# Shaping a minibinder for a helix-turn-helix protein

The target is a helix-turn-helix domain-containing protein from Bacilli.

Target sequence: MIGTHIRDLRSARQMSQDELGKLVNIDQTLISRVERNHRKVTVDELPKFAKALGVSTEDLLNGEKVSR

Starting binder: SNIFEELKEEGEKVIELAKRIKESGKESKEEIVKRAKVYLDDFINDKLEELDEELEEQGLEVSDEYEKELFSLAKKIIDKMEEALQ

Predicted complex (target, then binder):
Amino acid sequence: MIGTHIRDLRSARQMSQDELGKLVNIDQTLISRVERNHRKVTVDELPKFAKALGVSTEDLLNGEKVSR
Amino acid sequence: SNIFEELKEEGEKVIELAKRIKESGKESKEEIVKRAKVYLDDFINDKLEELDEELEEQGLEVSDEYEKELFSLAKKIIDKMEEALQ
């Protein structure tokens, strides 16, 4: 689930997997596995993904736009 | 399965489309290449997701080397596109 959200955010920002991988210091094949939900995002990695994708860690974990 | 052949065929189509967009003058080479990289990453992910489901039924998974070769091919397609758009 988190991997699908990461993919959607990355694609919406027109960012390649290689670009995301460089920002979070993870190889492209591992980014692909995260996005396919075949590799877990560690608690240490979560803030790096959130920063790279311009969202909060809460937004990333919830997998949807925040509504107020 | 034949994801490499599908990627080669898709790459040829993407390069031809990129040439038409470049000649239209609406986007720069850099913009075209950036969108193509995202497109090919998503194309490969979609194919790998289908393969993941099939392999999980057999207790198997995609190897690191298989995935690296696919992404390496995508980089070669992008290199060919950049040459074609000069």

Every structure and outcome here is a computer prediction, untested in the laboratory.

## Around the target's Arg36 and Gln28

What happens if we change the binder's aspartate 52 to leucine, where helix 2 forms a salt bridge with the target's Arg36 and rests against its His38? Predicted affinity falls, so the starting design stays. The variant has no reliable placement on the target, perhaps because leucine cannot pair with arginine's charge.

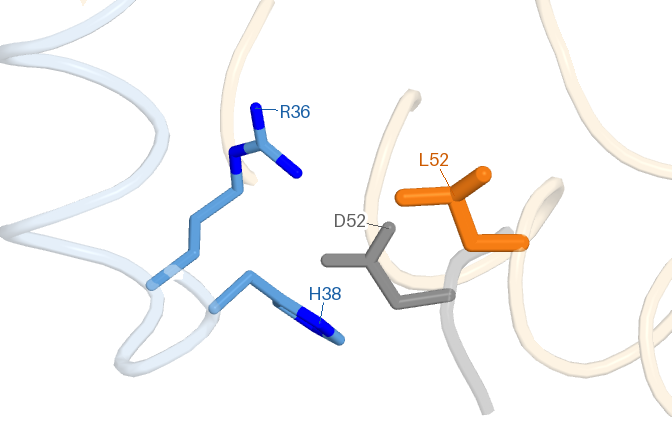
Aspartate 52 to leucine, with the old side chain gray, the new one orange, and target Arg36 and His38 blue. Here and below, any dashes link polar atoms that lie close in one sampled model; the text counts only contacts that most of the models share.

What about alanine 74 to glutamine, at a helix 3 position with no steady target contact? This replacement outperforms the start in silico and is kept. Gln74 hydrogen-bonds to the target's Gln28, while the binder's Phe71 loses touch with target Gln17. The longer, polar side chain probably helps by reaching a partner that alanine cannot.

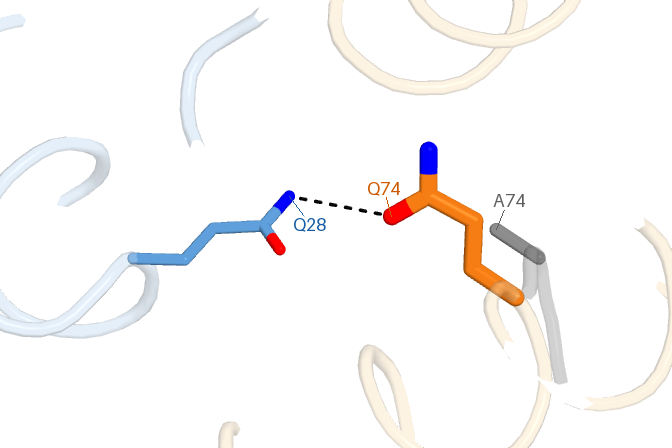
Alanine 74 to glutamine, beside target Gln28.

## Helix 3 and the target's Arg33

The binder's Asp64 lies against the target's Arg33 in a salt bridge, so how does aspartate 64 to histidine fare? It comes out behind the best design so far in the prediction and is dropped. His64 touches target Thr29 instead, which seems a poor trade for a charge pair.

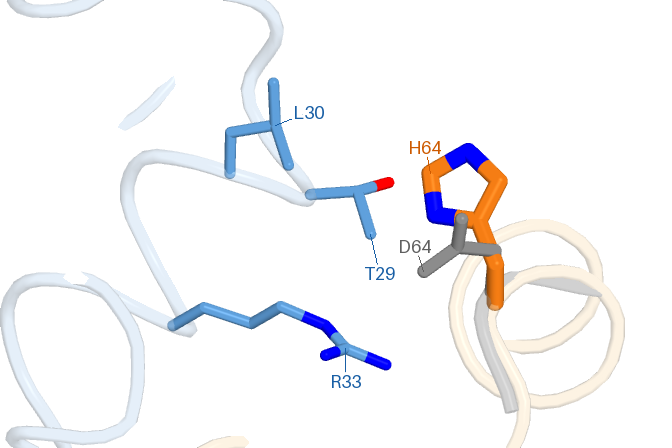
Aspartate 64 to histidine, with target Thr29, Leu30 and Arg33.

And glutamate 67 to arginine, one turn along, where the binder touches target Thr29 and forms salt bridges with target Arg33 and Arg36? The calculation strongly disfavors it and finds no trustworthy arrangement. A positive side chain facing these arginines likely turns attraction into repulsion.

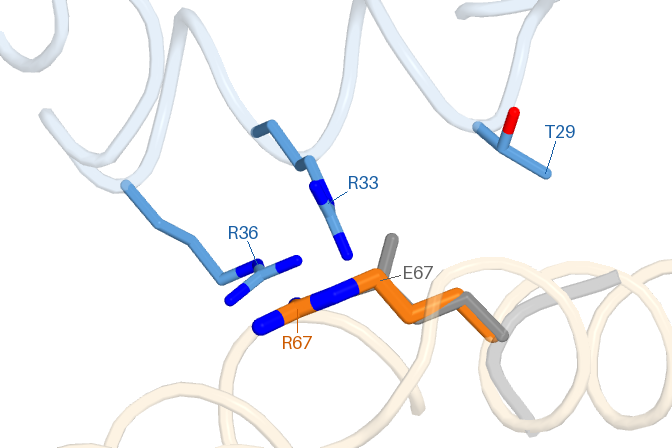
Glutamate 67 to arginine, laid onto the earlier design's pose, with target Thr29, Arg33 and Arg36.

What if one round combines glutamate 56 to arginine in helix 2, valine 62 to alanine in the loop, and phenylalanine 71 to alanine in helix 3? The first two original residues only graze the target's His38 and Arg33, respectively, while the ring lies against its Gln28, Thr29 and Ser32. Predicted affinity falls steeply, and the binder's placement becomes uncertain. Losing the ring is a plausible cause, though this round cannot separate the three.

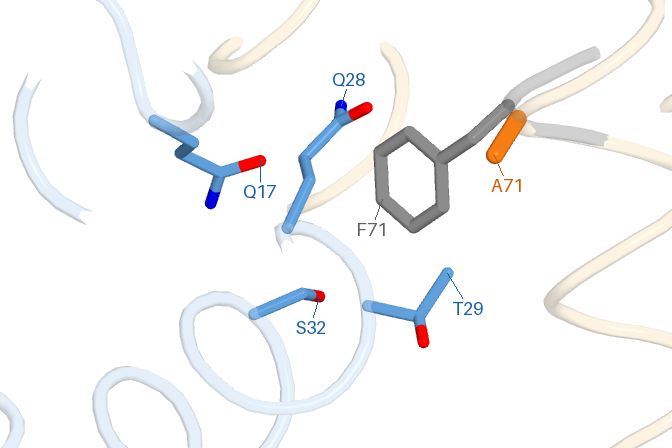
Phenylalanine 71 to alanine, with target Gln17, Gln28, Thr29 and Ser32.

## Helix 2 and the neighboring ring

What follows from changing arginine 35 to glutamate, where helix 2 just brushes the target's Gln14? The variant underperforms in silico and is set aside. Glu35 has no lasting target contact, and so faint a loss does little to explain the result.

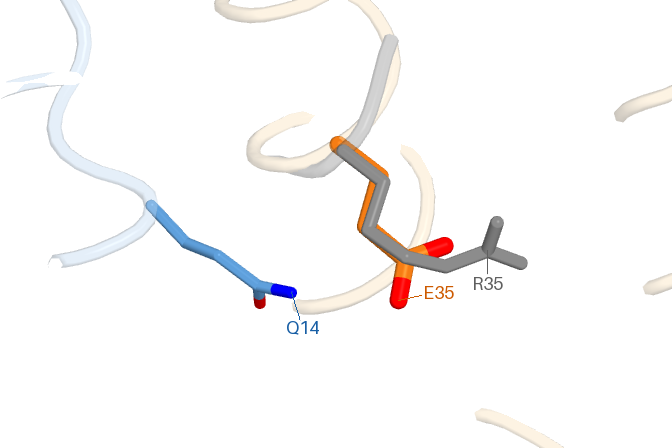
Arginine 35 to glutamate, near target Gln14.

How does the binder take aspartate 42 to phenylalanine and leucine 48 to isoleucine in helix 2, plus lysine 68 to leucine in helix 3? The aspartate pairs with the target's Arg7 and Arg10, the original leucine leans on its Arg36, and the lysine meets its Thr29. The trio comes out far behind in the prediction, with no dependable complex. Removing an acid from between arginines may be costly, but the other replacements could contribute.

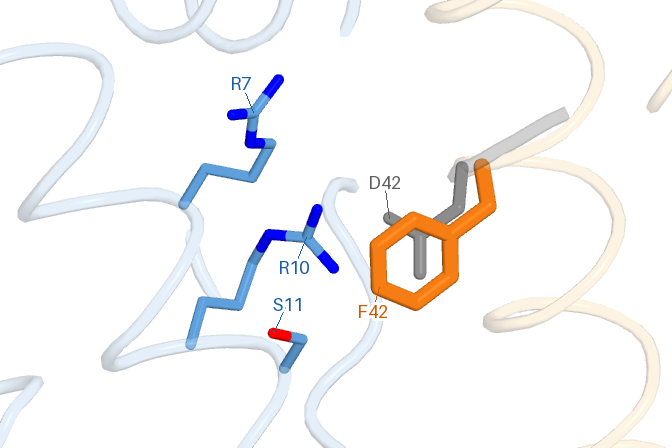
Aspartate 42 to phenylalanine, with target Arg7, Arg10 and Ser11.

What does phenylalanine 71 to isoleucine do alone, where the binder's ring covers target Gln28, Thr29 and Ser32? It underperforms badly in silico, and its contacts cannot be assigned with confidence. Isoleucine is hydrophobic too, but its short, branched shape probably cannot cover the surface as a flat ring does.

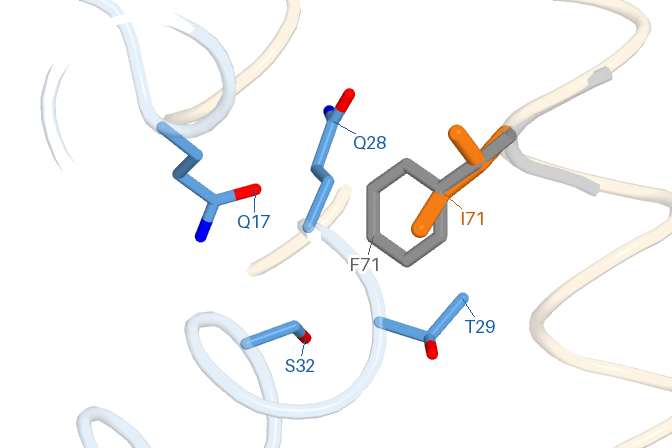
Phenylalanine 71 to isoleucine, with target Gln17, Gln28, Thr29 and Ser32.

What of glutamate 57 to lysine, at a helix 2 position without a regular partner on the target? Predicted affinity is about unchanged, and the replacement is not kept. Lys57 finds no partner either, which may be why reversing this charge matters so little.

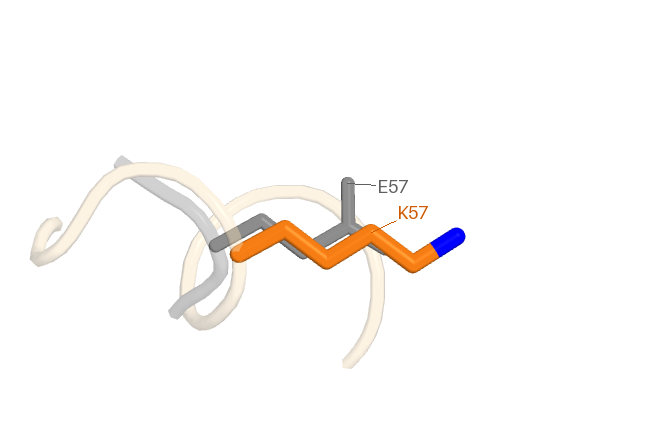
Glutamate 57 to lysine, with no target residue near enough to draw.

Suppose we combine valine 38 to leucine, aspartate 42 to serine and phenylalanine 71 to leucine? The valine, in helix 2, nestles against the target's Gln14, Met15 and Ser16; the aspartate pairs with its Arg7 and Arg10; the ring covers its Gln28, Thr29 and Ser32. The combination is heavily disfavored by the calculation, which cannot settle on a placement. Packing and charge pairing may both suffer, so no single replacement takes the blame.

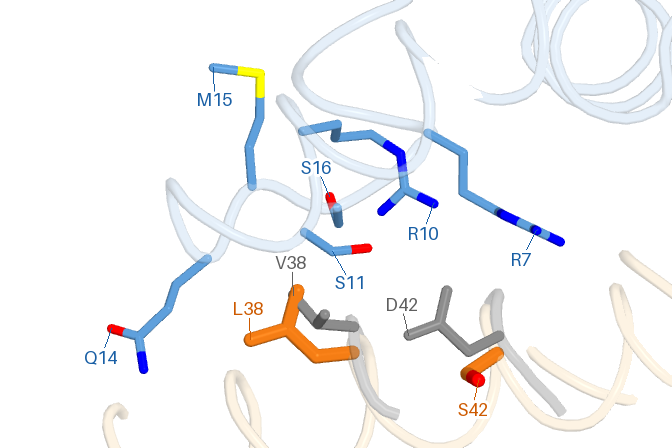
Valine 38 to leucine and aspartate 42 to serine, with target Arg7, Arg10, Ser11, Gln14, Met15 and Ser16.

Where does aspartate 46 to asparagine lead, given this helix 2 residue's salt bridge to target Arg7? It draws roughly level in the prediction, so the best design so far stands. Asn46 hydrogen-bonds to the same arginine, suggesting that a neutral polar group suffices here.

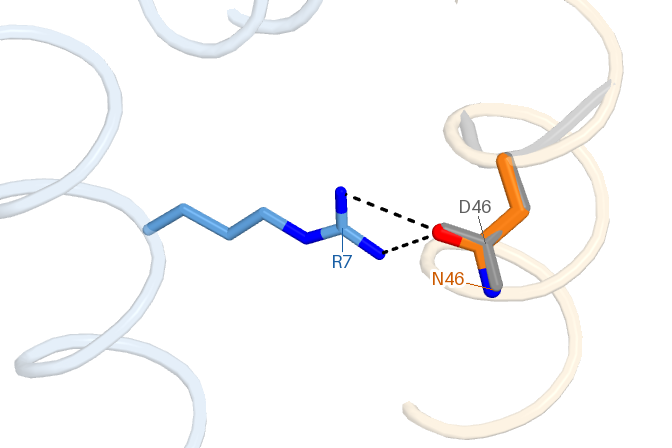
Aspartate 46 to asparagine, beside target Arg7.

And phenylalanine 71 to leucine by itself, over the target's Gln28, Thr29 and Ser32? Predicted affinity falls sharply, with no convincing bound arrangement. Since neither leucine nor isoleucine stands in for the ring, the position appears to need aromatic breadth beyond simple hydrophobicity.

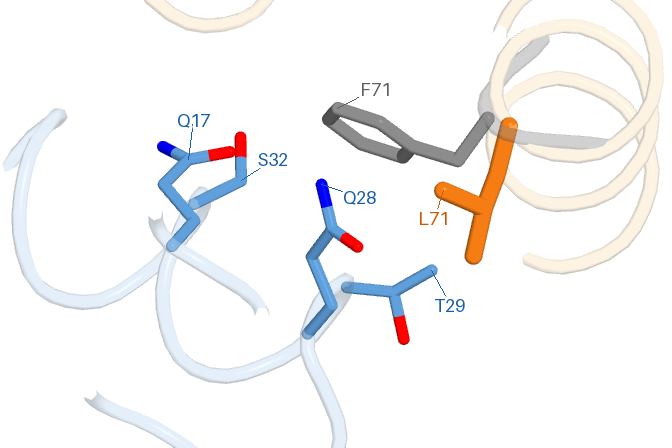
Phenylalanine 71 to leucine, with target Gln17, Gln28, Thr29 and Ser32.

## Across the target's arginine-rich face

What comes of serine 63 to glutamine in the binder's loop, with aspartate 64 to lysine and glutamine 74 to threonine in helix 3? The serine skims target Arg33, the aspartate forms a salt bridge with it, and Gln74 hydrogen-bonds to target Gln28. This round finishes far behind in the prediction and yields no reliable complex. Lysine may repel the arginine and threonine may be too short for the hydrogen bond, though neither effect is isolated.

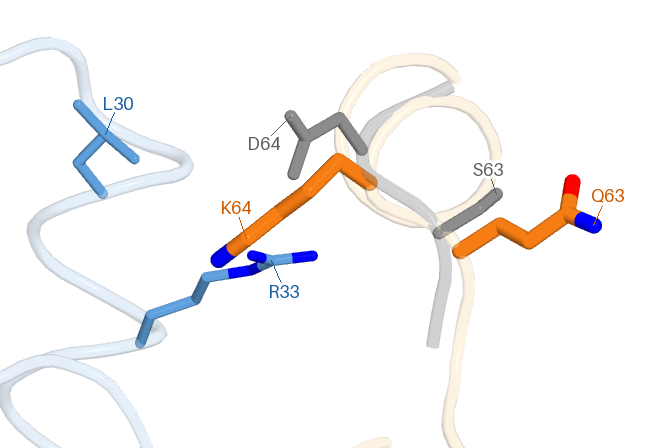
Aspartate 64 to lysine and serine 63 to glutamine, laid onto the earlier design's pose, with target Leu30 and Arg33.

In helix 2, Asn45 hydrogen-bonds to the target's Gln17, Ser32 and Glu35 and touches its Arg36, so what should we expect from asparagine 45 to aspartate? Predicted affinity rises, and the replacement joins Gln74 in the best design so far. Asp45 keeps the bonds to Gln17 and Ser32 but sits near the like charge of Glu35. Attraction to the target's nearby Arg7, Arg10 and Arg36 plausibly outweighs that repulsion.

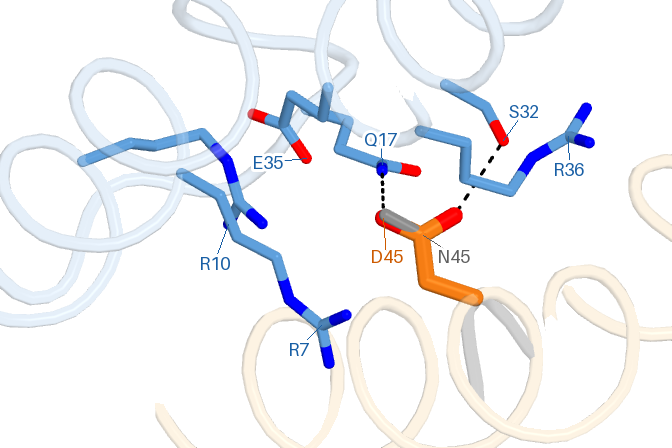
Asparagine 45 to aspartate, with target Arg7, Arg10, Gln17, Ser32, Glu35 and Arg36.

How about glutamate 67 to phenylalanine, where the binder meets target Thr29 and pairs with target Arg33 and Arg36? It underperforms by a wide margin in silico, leaving the placement unresolved. Both arginine and phenylalanine do poorly here, which points to a need for the negative charge.

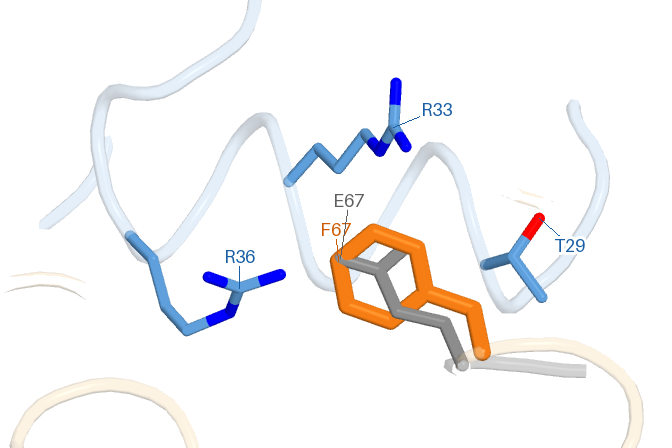
Glutamate 67 to phenylalanine, with target Thr29, Arg33 and Arg36.

What happens when aspartate 46 to asparagine returns, alongside glutamate 23 to alanine in helix 1 and aspartate 79 to glutamate in helix 3? Of these binder residues, only Asp46 steadily contacts the target, through its salt bridge to Arg7. The calculation favors the set, and all three are carried forward. Asn46 hydrogen-bonds to that arginine, while Ala23 and Glu79 have no steady partners. The contacts do not explain the gain: Asn46 alone made little difference before Asp45 arrived, and none of the three can be credited individually.

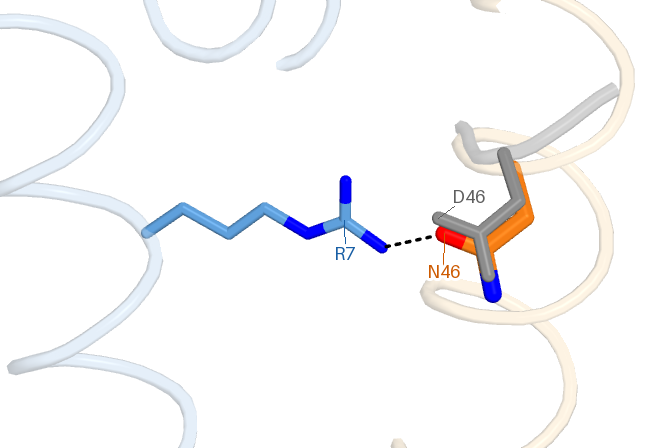
Aspartate 46 to asparagine, next to target Arg7.

## The target's loop at Ser16

What is the effect of lysine 37 to proline, where helix 2 rests on the target's Ser16? Predicted affinity falls, and lysine stays. Pro37 scarcely reaches the serine, and target Arg7 loses its salt bridge to the binder's Asp42 and its hydrogen bond to Asn46, pairing with Asp45 instead. Proline cannot donate a backbone hydrogen bond, so it may distort the helix and shift these contacts.

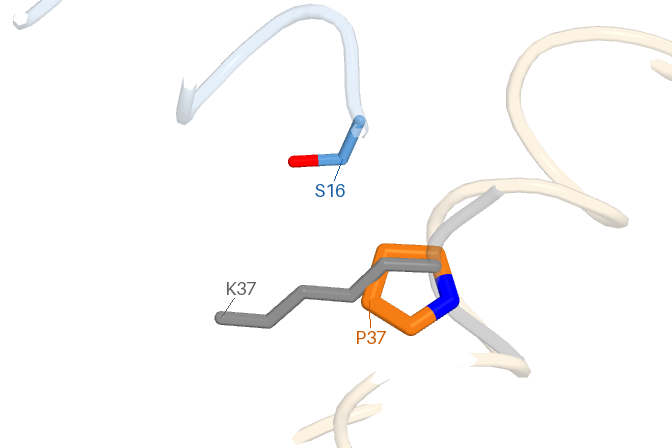
Lysine 37 to proline, beside target Ser16.

## The whole interface

The best design overall carries Ala23, Asp45, Asn46, Gln74 and Glu79. It far outperforms the start in silico, and its interface is predicted with confidence.

Final binder: SNIFEELKEEGEKVIELAKRIKASGKESKEEIVKRAKVYLDDFIDNKLEELDEELEEQGLEVSDEYEKELFSLQKKIIEKMEEALQ

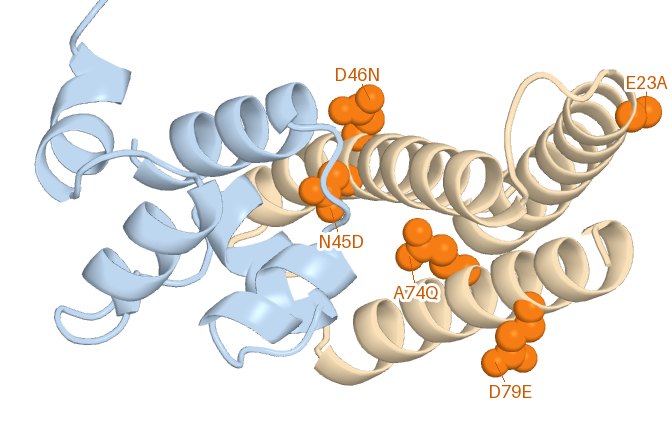
The final complex, with the target pale blue, the binder pale orange, and side chains that differ from the start as orange spheres.

So what does this target want? The predictions favor acidic binder residues facing its arginines: Asp52 at Arg36, Asp64 at Arg33, and Glu67 at both. The binder's Asp41, Asp42 and Glu49 add modelled salt bridges around target Arg7 and Arg10, though none is tested alone. Binder position 45 does better with aspartate than asparagine, while position 46 accepts either.

The predictions also favor an aromatic ring at binder position 71, over target Gln28, Thr29 and Ser32, and a glutamine at 74 that reaches Gln28. The binder's Lys37 and Val38 rest against the target loop around Ser16. The calculation argues against aliphatic substitutes for the ring, loss of the acids facing Arg33 and Arg36, proline at binder position 37 and, for less clear reasons, glutamate at binder position 35.